Client: The target is a putative conserved protein from Rhizobium, possibly just one domain of it.

Target sequence: MDRKAFYDTLRGSVLFPNGFSTDQVKGIEALLDAAKSLAADEMAYVLATAYHETATTMEPIAEYGKGKGRKYGVPGRNGGQVPYGRGFVQTTWDPNYERTDRELGLGGRLIASYNLLLTDIAIAAQPRAYSPPILPRIPPEE

Starting minibinder: MSPEEGERLAAELLRAYRRARSAGELLRRIRRVLERYRGRFSPPDKSRLLNMIIRLLEEFERRGRR

Co-folded model of the target and the binder:
């Protein structure tokens, strides 16, 4: 990815009408670093998913309301932590936190602290095979 | 936005990609296309649009390395 071209094309566009905050740049850079070995289609999916799931902030955020009123919004089986949505892809539910810990090779660090997906941006930015697609992948192309 | 508008937008972006001879020209052409559709994007449309633009930028970078 030519990162200068990315920022110059999108700054002030309908997608980033106020340009890029320092926090957005940190998030975008972490995602691009984590995706640098991916094919173009996969990199585009990672960034577009984060754009949608973080409500355009491009930061690893906690879901609004932190699970209040949701089935997953109660203390779970991993130290009483509540498995509400966290991070660029909004990881939710105890089994998905457990799977993420295993797939990323974290050795129990994530199940010990779900908030790792809020505080460690490099970990939060790692691509996930189990992340649900948010939009159909259908821009017309050749 | 309607499916028909989405197809038209994608065709215009592909045309911009094919015609641009520099990164600066590509940027200018993309921004011009986006202005024609200003105010017509729902949140899912915006994510789809971001996906398309990233793919075009990646493909343009590869084209320039040849």
């Amino acid at each position: 990815m030519d990162r200068k071209a990315f920022y110059d094309t999108l700054r002030g566009s309908v997608l980033f009408p106020n340009g890029f905050s320092t926090d957005q740049v940190k998030g975008i850079e972490a995602l691009l670093d984590a995706a640098k070995s991916l094919a173009a289609d996969e990199m585009a999916y990672v960034l577009a998913t984060a754009y949608h799931e973080t409500a355009t902030t491009m930061e690893p955020i906690a879901e609004y309301g932190k699970g209040k009123g949701r089935k997953y919004g109660v203390p779970g089986r991993n130290g009483g932590q509540v498995p509400y949505g966290r991070g660029f892809v909004q990881t939710t539910w105890d089994p998905n936190y457990e799977r993420t810990d295993r797939e990323l090779g974290l050795g129990g660090r994530l199940i010990a602290s779900y908030n790792l997906l809020l505080t460690d941006i490099a970990i939060a930015a790692q691509p996930r095979a189990y992340s649900p697609p948010i939009l159909p992948r259908i821009p017309p192309e050749e | 936005m309607s499916p028909e508008e989405g197809e038209r937008l994608a065709a215009e972006l592909l045309r911009a990609y094919r015609r641009a001879r520099s990164a600066g020209e590509l940027l200018r052409r993309i921004r011009r296309v986006l202005e024609r559709y200003r105010g017509r994007f729902s949140p899912p449309d915006k994510s789809r649009l971001l996906n398309m633009i990233i793919r075009l930028l990646e493909e343009f970078e590869r084209r320039g390395r040849r």

Consultant: All the structures and binding effects we discuss are computational predictions rather than laboratory measurements.

Client: What happens with Lys46→Leu and Arg55→Ile, both in the binder's third helix?

Consultant: Predicted binding is improved. Leu46 keeps the lysine's contacts with the target's Leu15 and Tyr51 and adds Val14, while Ile55 lies against Asp41 and Ala44 as the arginine did. Nonpolar side chains probably suit these largely hydrophobic surfaces, though neither swap can be credited alone. This design becomes the parent for further swaps.

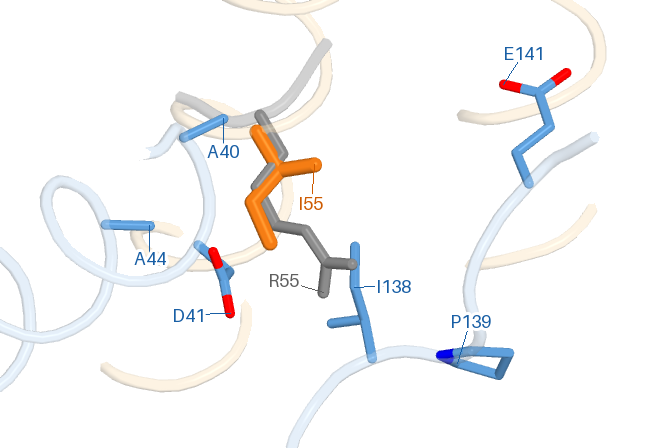
Arg55→Ile near the target's Asp41 and Ala44, with the old side chain gray, the new one orange and target residues blue. Here and below, any dashes link polar atoms that lie close in one sampled model; the text counts only contacts that most of the models share.

Client: How about Asn51→Leu with Ile54→Trp, on the same helix?

Consultant: That is a large predicted loss. In the parent, Asn51 rests on the target's Ala44 and Ala48, and Ile54 nestles among Met1, Phe6, Met43, Ala44 and Leu47. The variant has no reliable placement on the target. Tryptophan may be too bulky there, but the leucine could also be responsible.

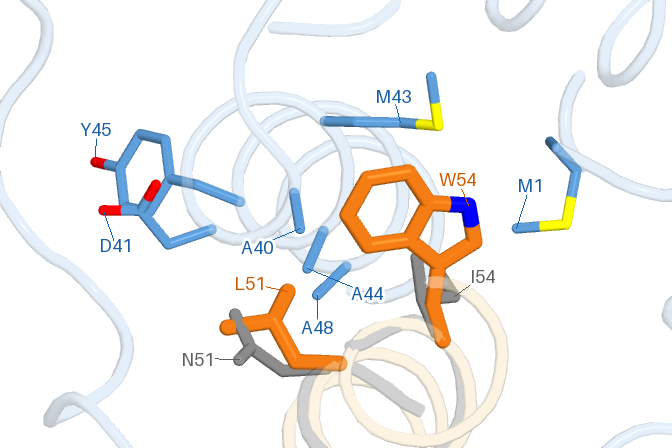
Asn51→Leu and Ile54→Trp, overlaid near the target's Met43, Ala44 and Ala48.

Client: What does Leu27→His do in the second helix?

Consultant: Predicted affinity is much lower. Leu27 lies against the target's Asp8 and Thr9. With histidine the binder sits differently, and residue 27 hydrogen-bonds to the target's Tyr45 and touches Leu135. I infer that a polar ring supports the original arrangement less well than an aliphatic side chain.

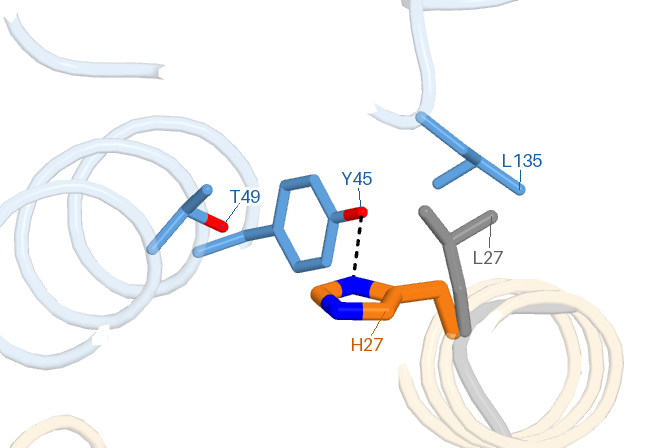
Leu27→His in an overlay with the target's Tyr45 and Leu135.

Client: And Glu61→Arg, toward the end of the third helix?

Consultant: The design is predicted to bind far more weakly. Glu61 hydrogen-bonds to the backbone of the target's Met1 and contacts Asp2. Arginine accompanies a different binding position, in which it only grazes the target's His52. A carboxylate plausibly suits the exposed backbone at the start of the target chain, where a positive group cannot substitute.

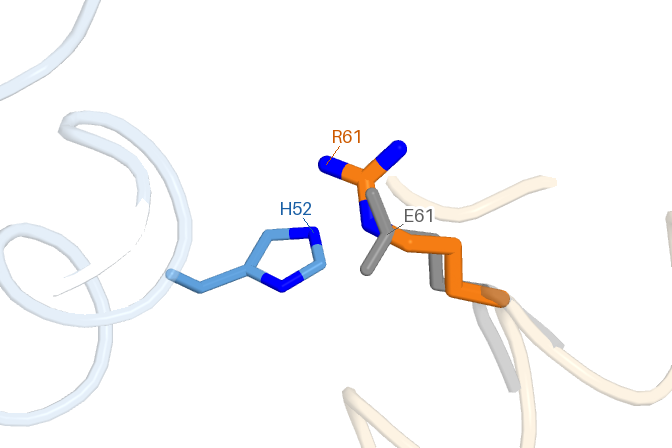
Leu-free view aside, Glu61→Arg is overlaid beside the target's His52.

Client: Suppose we combine Leu57→Gln and Arg62→Val in that helix?

Consultant: The pair is computed to be strongly unfavorable, and no convincing complex emerges. Leu57 covers the target's Met1 and Phe6, whereas Arg62 only brushes Ala40. Putting a polar amide on that hydrophobic patch is the likelier cause, although the effects are not separated.

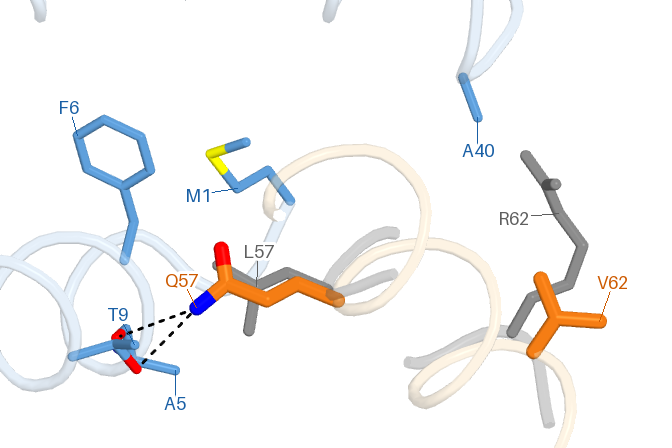
Leu57→Gln and Arg62→Val with the target's Met1, Phe6 and Ala40.

Client: What about Ile54→Tyr together with Glu58→Val?

Consultant: Predicted binding is sharply reduced. Tyr54 retains the isoleucine's partners and adds the target's Ala40. One helical turn along, Val58 still touches Met1 and Ala40 but loses the glutamate's contact with Met43 and its hydrogen bond to the Met1 backbone. The binder's Arg31 also loses its bond to the target's Asp8 backbone. The extra packing apparently cannot offset those losses, or the ring crowds the site.

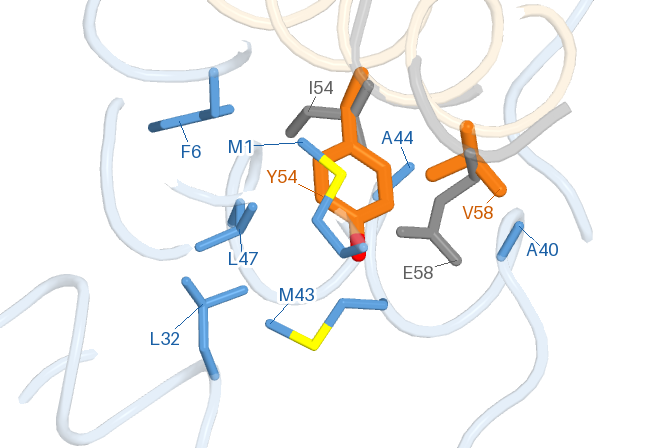
Ile54→Tyr and Glu58→Val among the target's Met1, Phe6, Ala40 and Met43.

Client: How does Leu34→Gly fare in the second helix?

Consultant: It brings a large predicted loss. Leu34 hardly reaches the target's Ser13, and glycine hardly reaches Val14. Elsewhere, the binder gains contacts with the target's Val14 and His52, but Ile54 leaves Met43 and Leu57 leaves Met1 and Phe6. Leu34 may brace the binder's own fold, which flexible glycine would do poorly.

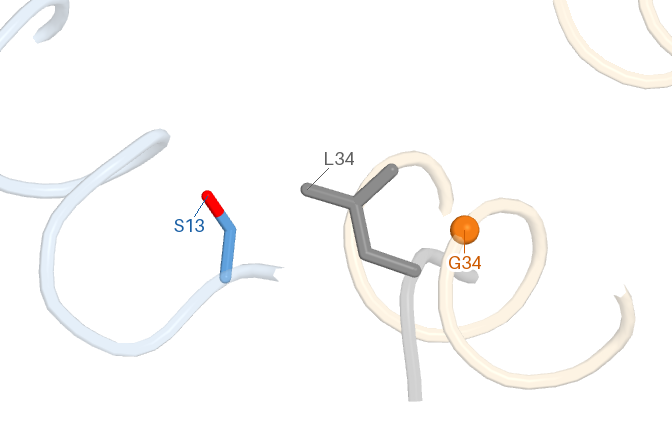
Leu34→Gly beside the target's Ser13.

Client: What if Asn51→Leu is paired with Ile55→Phe?

Consultant: Predicted affinity is far lower. The parent's Asn51 and Ile55 fit against the target's Asp41, Ala44 and Ala48, while this design finds no dependable position. That stretch of target helix may leave little room for larger side chains. Both designs containing Leu51 suffer, which casts suspicion on it, but it never appears alone.

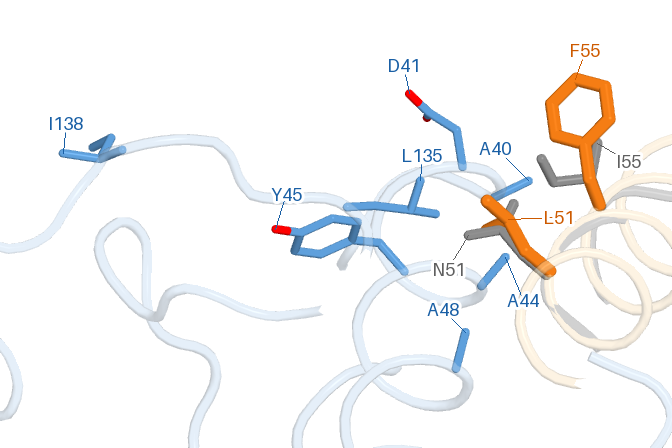
Asn51→Leu and Ile55→Phe facing the target's Asp41, Ala44 and Ala48.

Client: What is the effect of Glu59→Arg in the third helix?

Consultant: Predicted binding is essentially unchanged, so the parent stays. Glu59 only skims the target's Ala40. Arginine reaches the target's tail, hydrogen-bonding to the Pro139 backbone and touching Glu141, while the binder's Arg31 loses its bond to the Asp8 backbone. These may cancel, or contacts with a loose tail may be worth little.

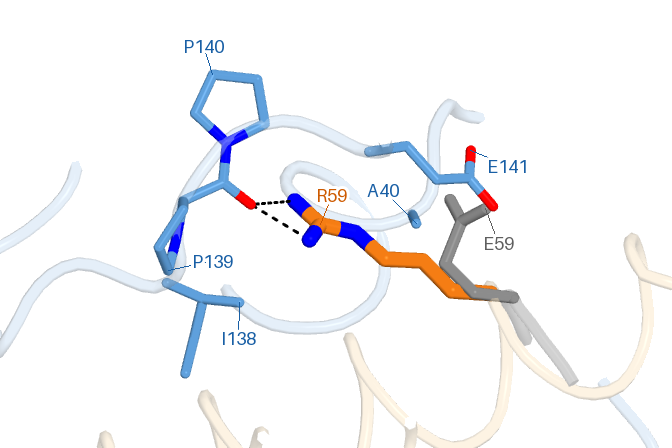
Glu59→Arg near the target's Ala40, Pro139 and Glu141.

Client: And Ser47→Glu with Met52→Thr, earlier in that helix?

Consultant: Together they are computed to be highly unfavorable. Ser47 touches the target's Leu135 and Met52 touches Ile138, but the variant cannot be placed with confidence. A charge beside a nonpolar surface could be costly, as could replacing methionine with a shorter residue less suited to helices.

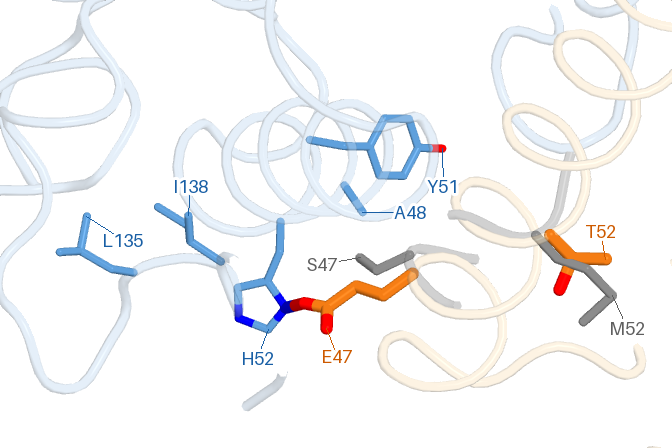
Ser47→Glu and Met52→Thr with the target's Leu135 and Ile138.

Client: What comes of Leu56→Phe, also in the third helix?

Consultant: Predicted binding is reduced. Leu56 has only a glancing contact with the target's Glu141, and phenylalanine makes no consistent contact at all. So small a difference at the interface does not explain the result.

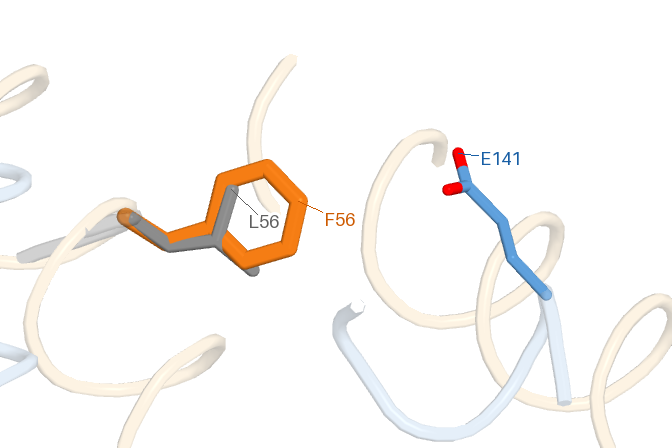
Leu56→Phe beside the target's Glu141.

Client: How does Leu27→Ile compare?

Consultant: This design is predicted to bind more tightly, and it becomes the parent. Isoleucine keeps the target's Asp8 and trades Thr9 for Ala5. The binder's Leu50, Leu57 and Glu59 also pick up the target's Leu10, Ala5 and Ala40, respectively. Unlike histidine, isoleucine preserves the aliphatic character, and its different branching may let both helices settle more snugly.

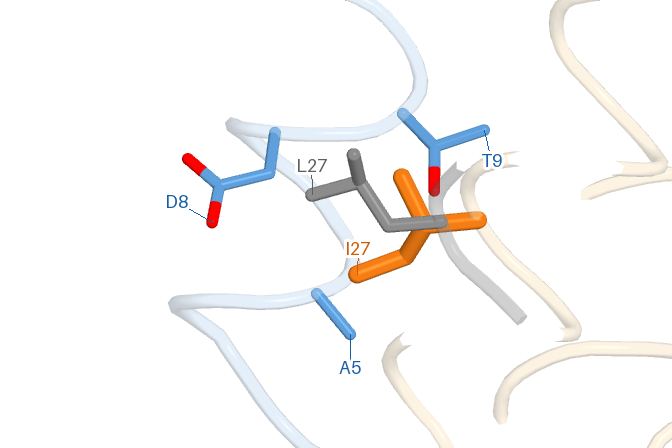
Leu27→Ile against the target's Ala5, Asp8 and Thr9.

Client: What about Leu57→Val alongside Glu61→Asn?

Consultant: Predicted affinity is much lower, with no trustworthy arrangement of the complex. In the parent, Leu57 spans the target's Met1, Ala5 and Phe6, and Glu61 hydrogen-bonds to the backbone of Met1 and Asp2. Both replacements are shorter and asparagine lacks the charge, so either might fail to hold this end of the interface.

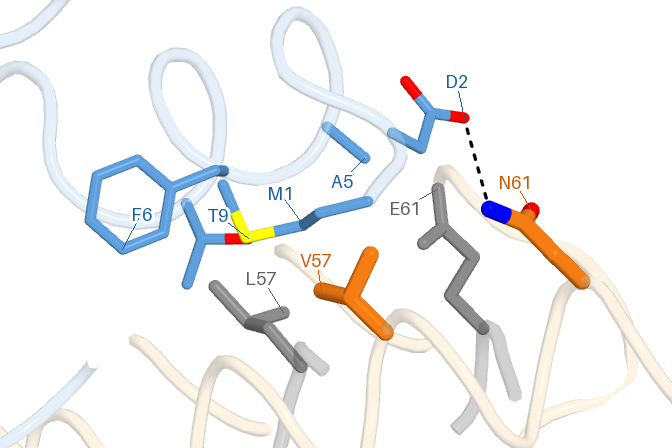
Leu57→Val and Glu61→Asn by the target's Met1, Asp2, Ala5 and Phe6.

Client: What does Ser47→Pro do?

Consultant: It gives a predicted gain and is carried into the parent. The serine at this stage makes only marginal contact with the target's Ala48, Tyr51 and His52, whereas proline rests against Tyr51 and His52. Its nonpolar ring probably suits those aromatic side chains, and proline is often tolerated near the start of a helix, as here.

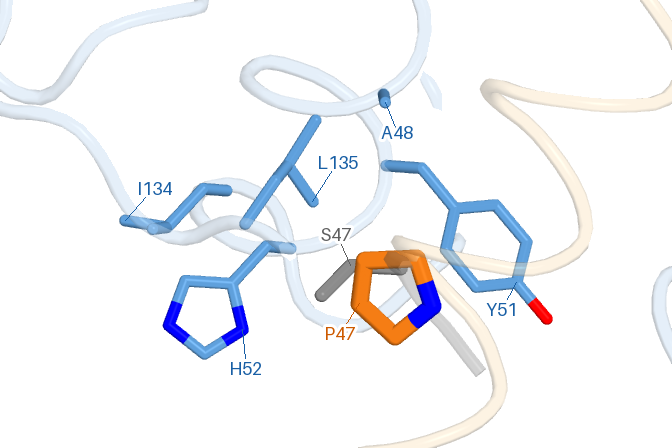
Ser47→Pro next to the target's Ala48, Tyr51 and His52.

Client: And Leu57→Glu on its own?

Consultant: Predicted binding is greatly reduced. The binder shifts position, and residue 57 abandons the target's Met1, Ala5 and Phe6 to hydrogen-bond with Tyr45 and His52. The original patch presumably cannot accommodate a buried charge. Taken with the glutamine and valine designs, this suggests a need for both leucine's hydrophobicity and its reach, though only glutamate is tested alone.

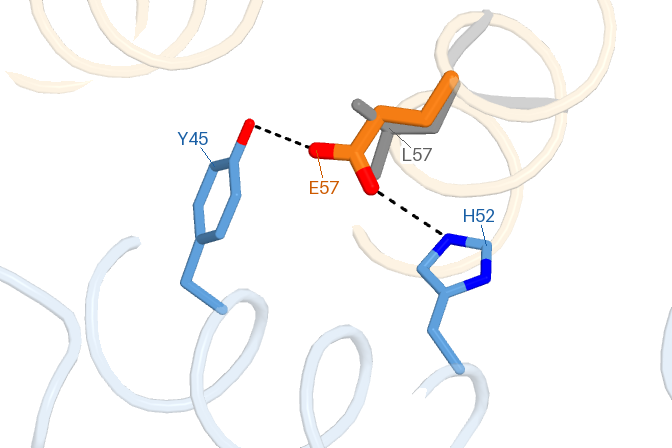
Leu57→Glu in an overlay with the target's Tyr45 and His52.

Client: How about Leu49→Phe in the third helix?

Consultant: Predicted affinity is about the same, and the parent keeps leucine. Leu49 leans on the target's Leu15, which phenylalanine only brushes. The binder's Arg38 gains a hydrogen bond to the target's Gly12 backbone, while Ile54 loses touch with Met1. The position seems to tolerate a larger hydrophobic group without profiting from it.

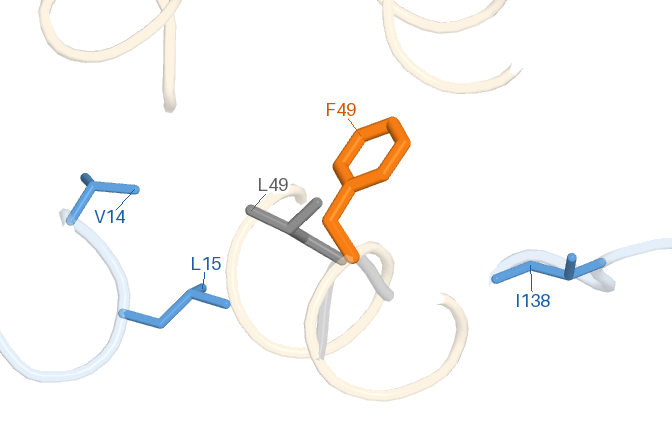
Leu49→Phe near the target's Val14 and Leu15.

Client: What happens with Pro47→Glu?

Consultant: The swap is computed to be strongly unfavorable. Proline's fit against the target's Tyr51 and His52 gives way to a binder with no settled position. Glutamate also appeared here in the pair with Thr52, and now it causes a large predicted loss unaided. Since serine is tolerated and proline preferred, the site likely wants something compact and uncharged.

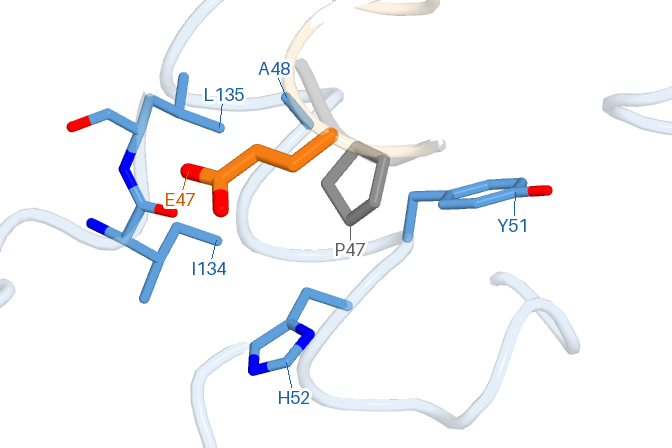
Pro47→Glu overlaid near the target's Tyr51 and His52.

Client: And Ile30→Arg in the second helix?

Consultant: The design is predicted to bind much more weakly. Ile30 sits against the target's Thr9, and with arginine the predictions give no credible docking. A long, charged side chain probably fits this close contact poorly, and it may disturb the packing between the binder's helices too.

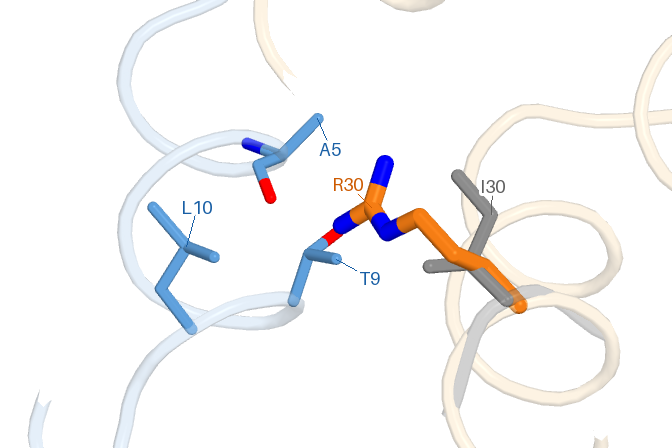
Ile30→Arg overlaid by the target's Ala5, Thr9 and Leu10.

Client: Which design is best overall?

Consultant: The one carrying Leu27→Ile, Lys46→Leu, Ser47→Pro and Arg55→Ile. Its predicted binding is greatly improved over the starting minibinder, and its interface is modelled with confidence.

Its sequence is: MSPEEGERLAAELLRAYRRARSAGELIRRIRRVLERYRGRFSPPDLPRLLNMIIILLEEFERRGRR

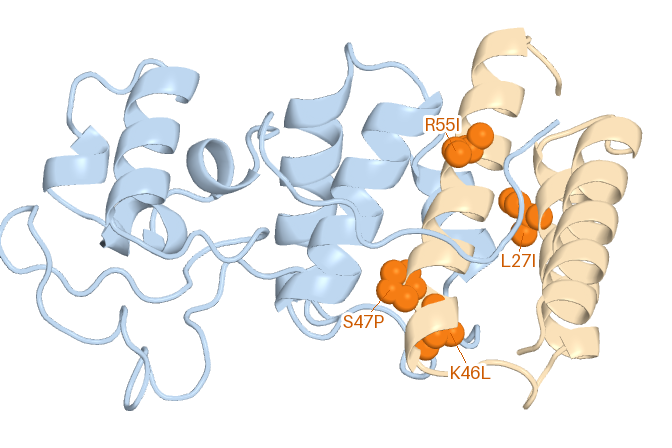
The whole final complex, with the target pale blue, the binder pale orange and the side chains that differ from the start as orange spheres.

Client: So what does this target want from a binder?

Consultant: The predictions favor a mostly aliphatic face on the third helix. The binder's Leu46, Leu49, Leu50 and Ile53 cover the target's Leu10, Val14, Leu15 and Tyr51. Ile54 and Leu57 occupy the patch around Met1 and Phe6, and Ile55 lies against Asp41 and Ala44. Compact Pro47 suits the target's Tyr51 and His52, and Asn51 is best kept against Ala44 and Ala48.

On the second helix, they favor isoleucine at 27 and 30 against the target's Ala5, Asp8 and Thr9, with Leu34 as a likely internal support. Polar contacts include backbone hydrogen bonds, from the binder's Arg31 to the target's Asp8, Thr9 and Arg11, and from Glu58 and Glu61 to the start of the target chain.

The predictions argue against histidine at binder position 27, arginine at 30 or 61, glycine at 34, glutamate at 47 or 57, and phenylalanine at 56. Aromatic rings at 54 or 55 and leucine at 51 also look risky, though that evidence comes only from paired swaps. Positions 49 and 59 tolerate the swaps tried, without a predicted gain.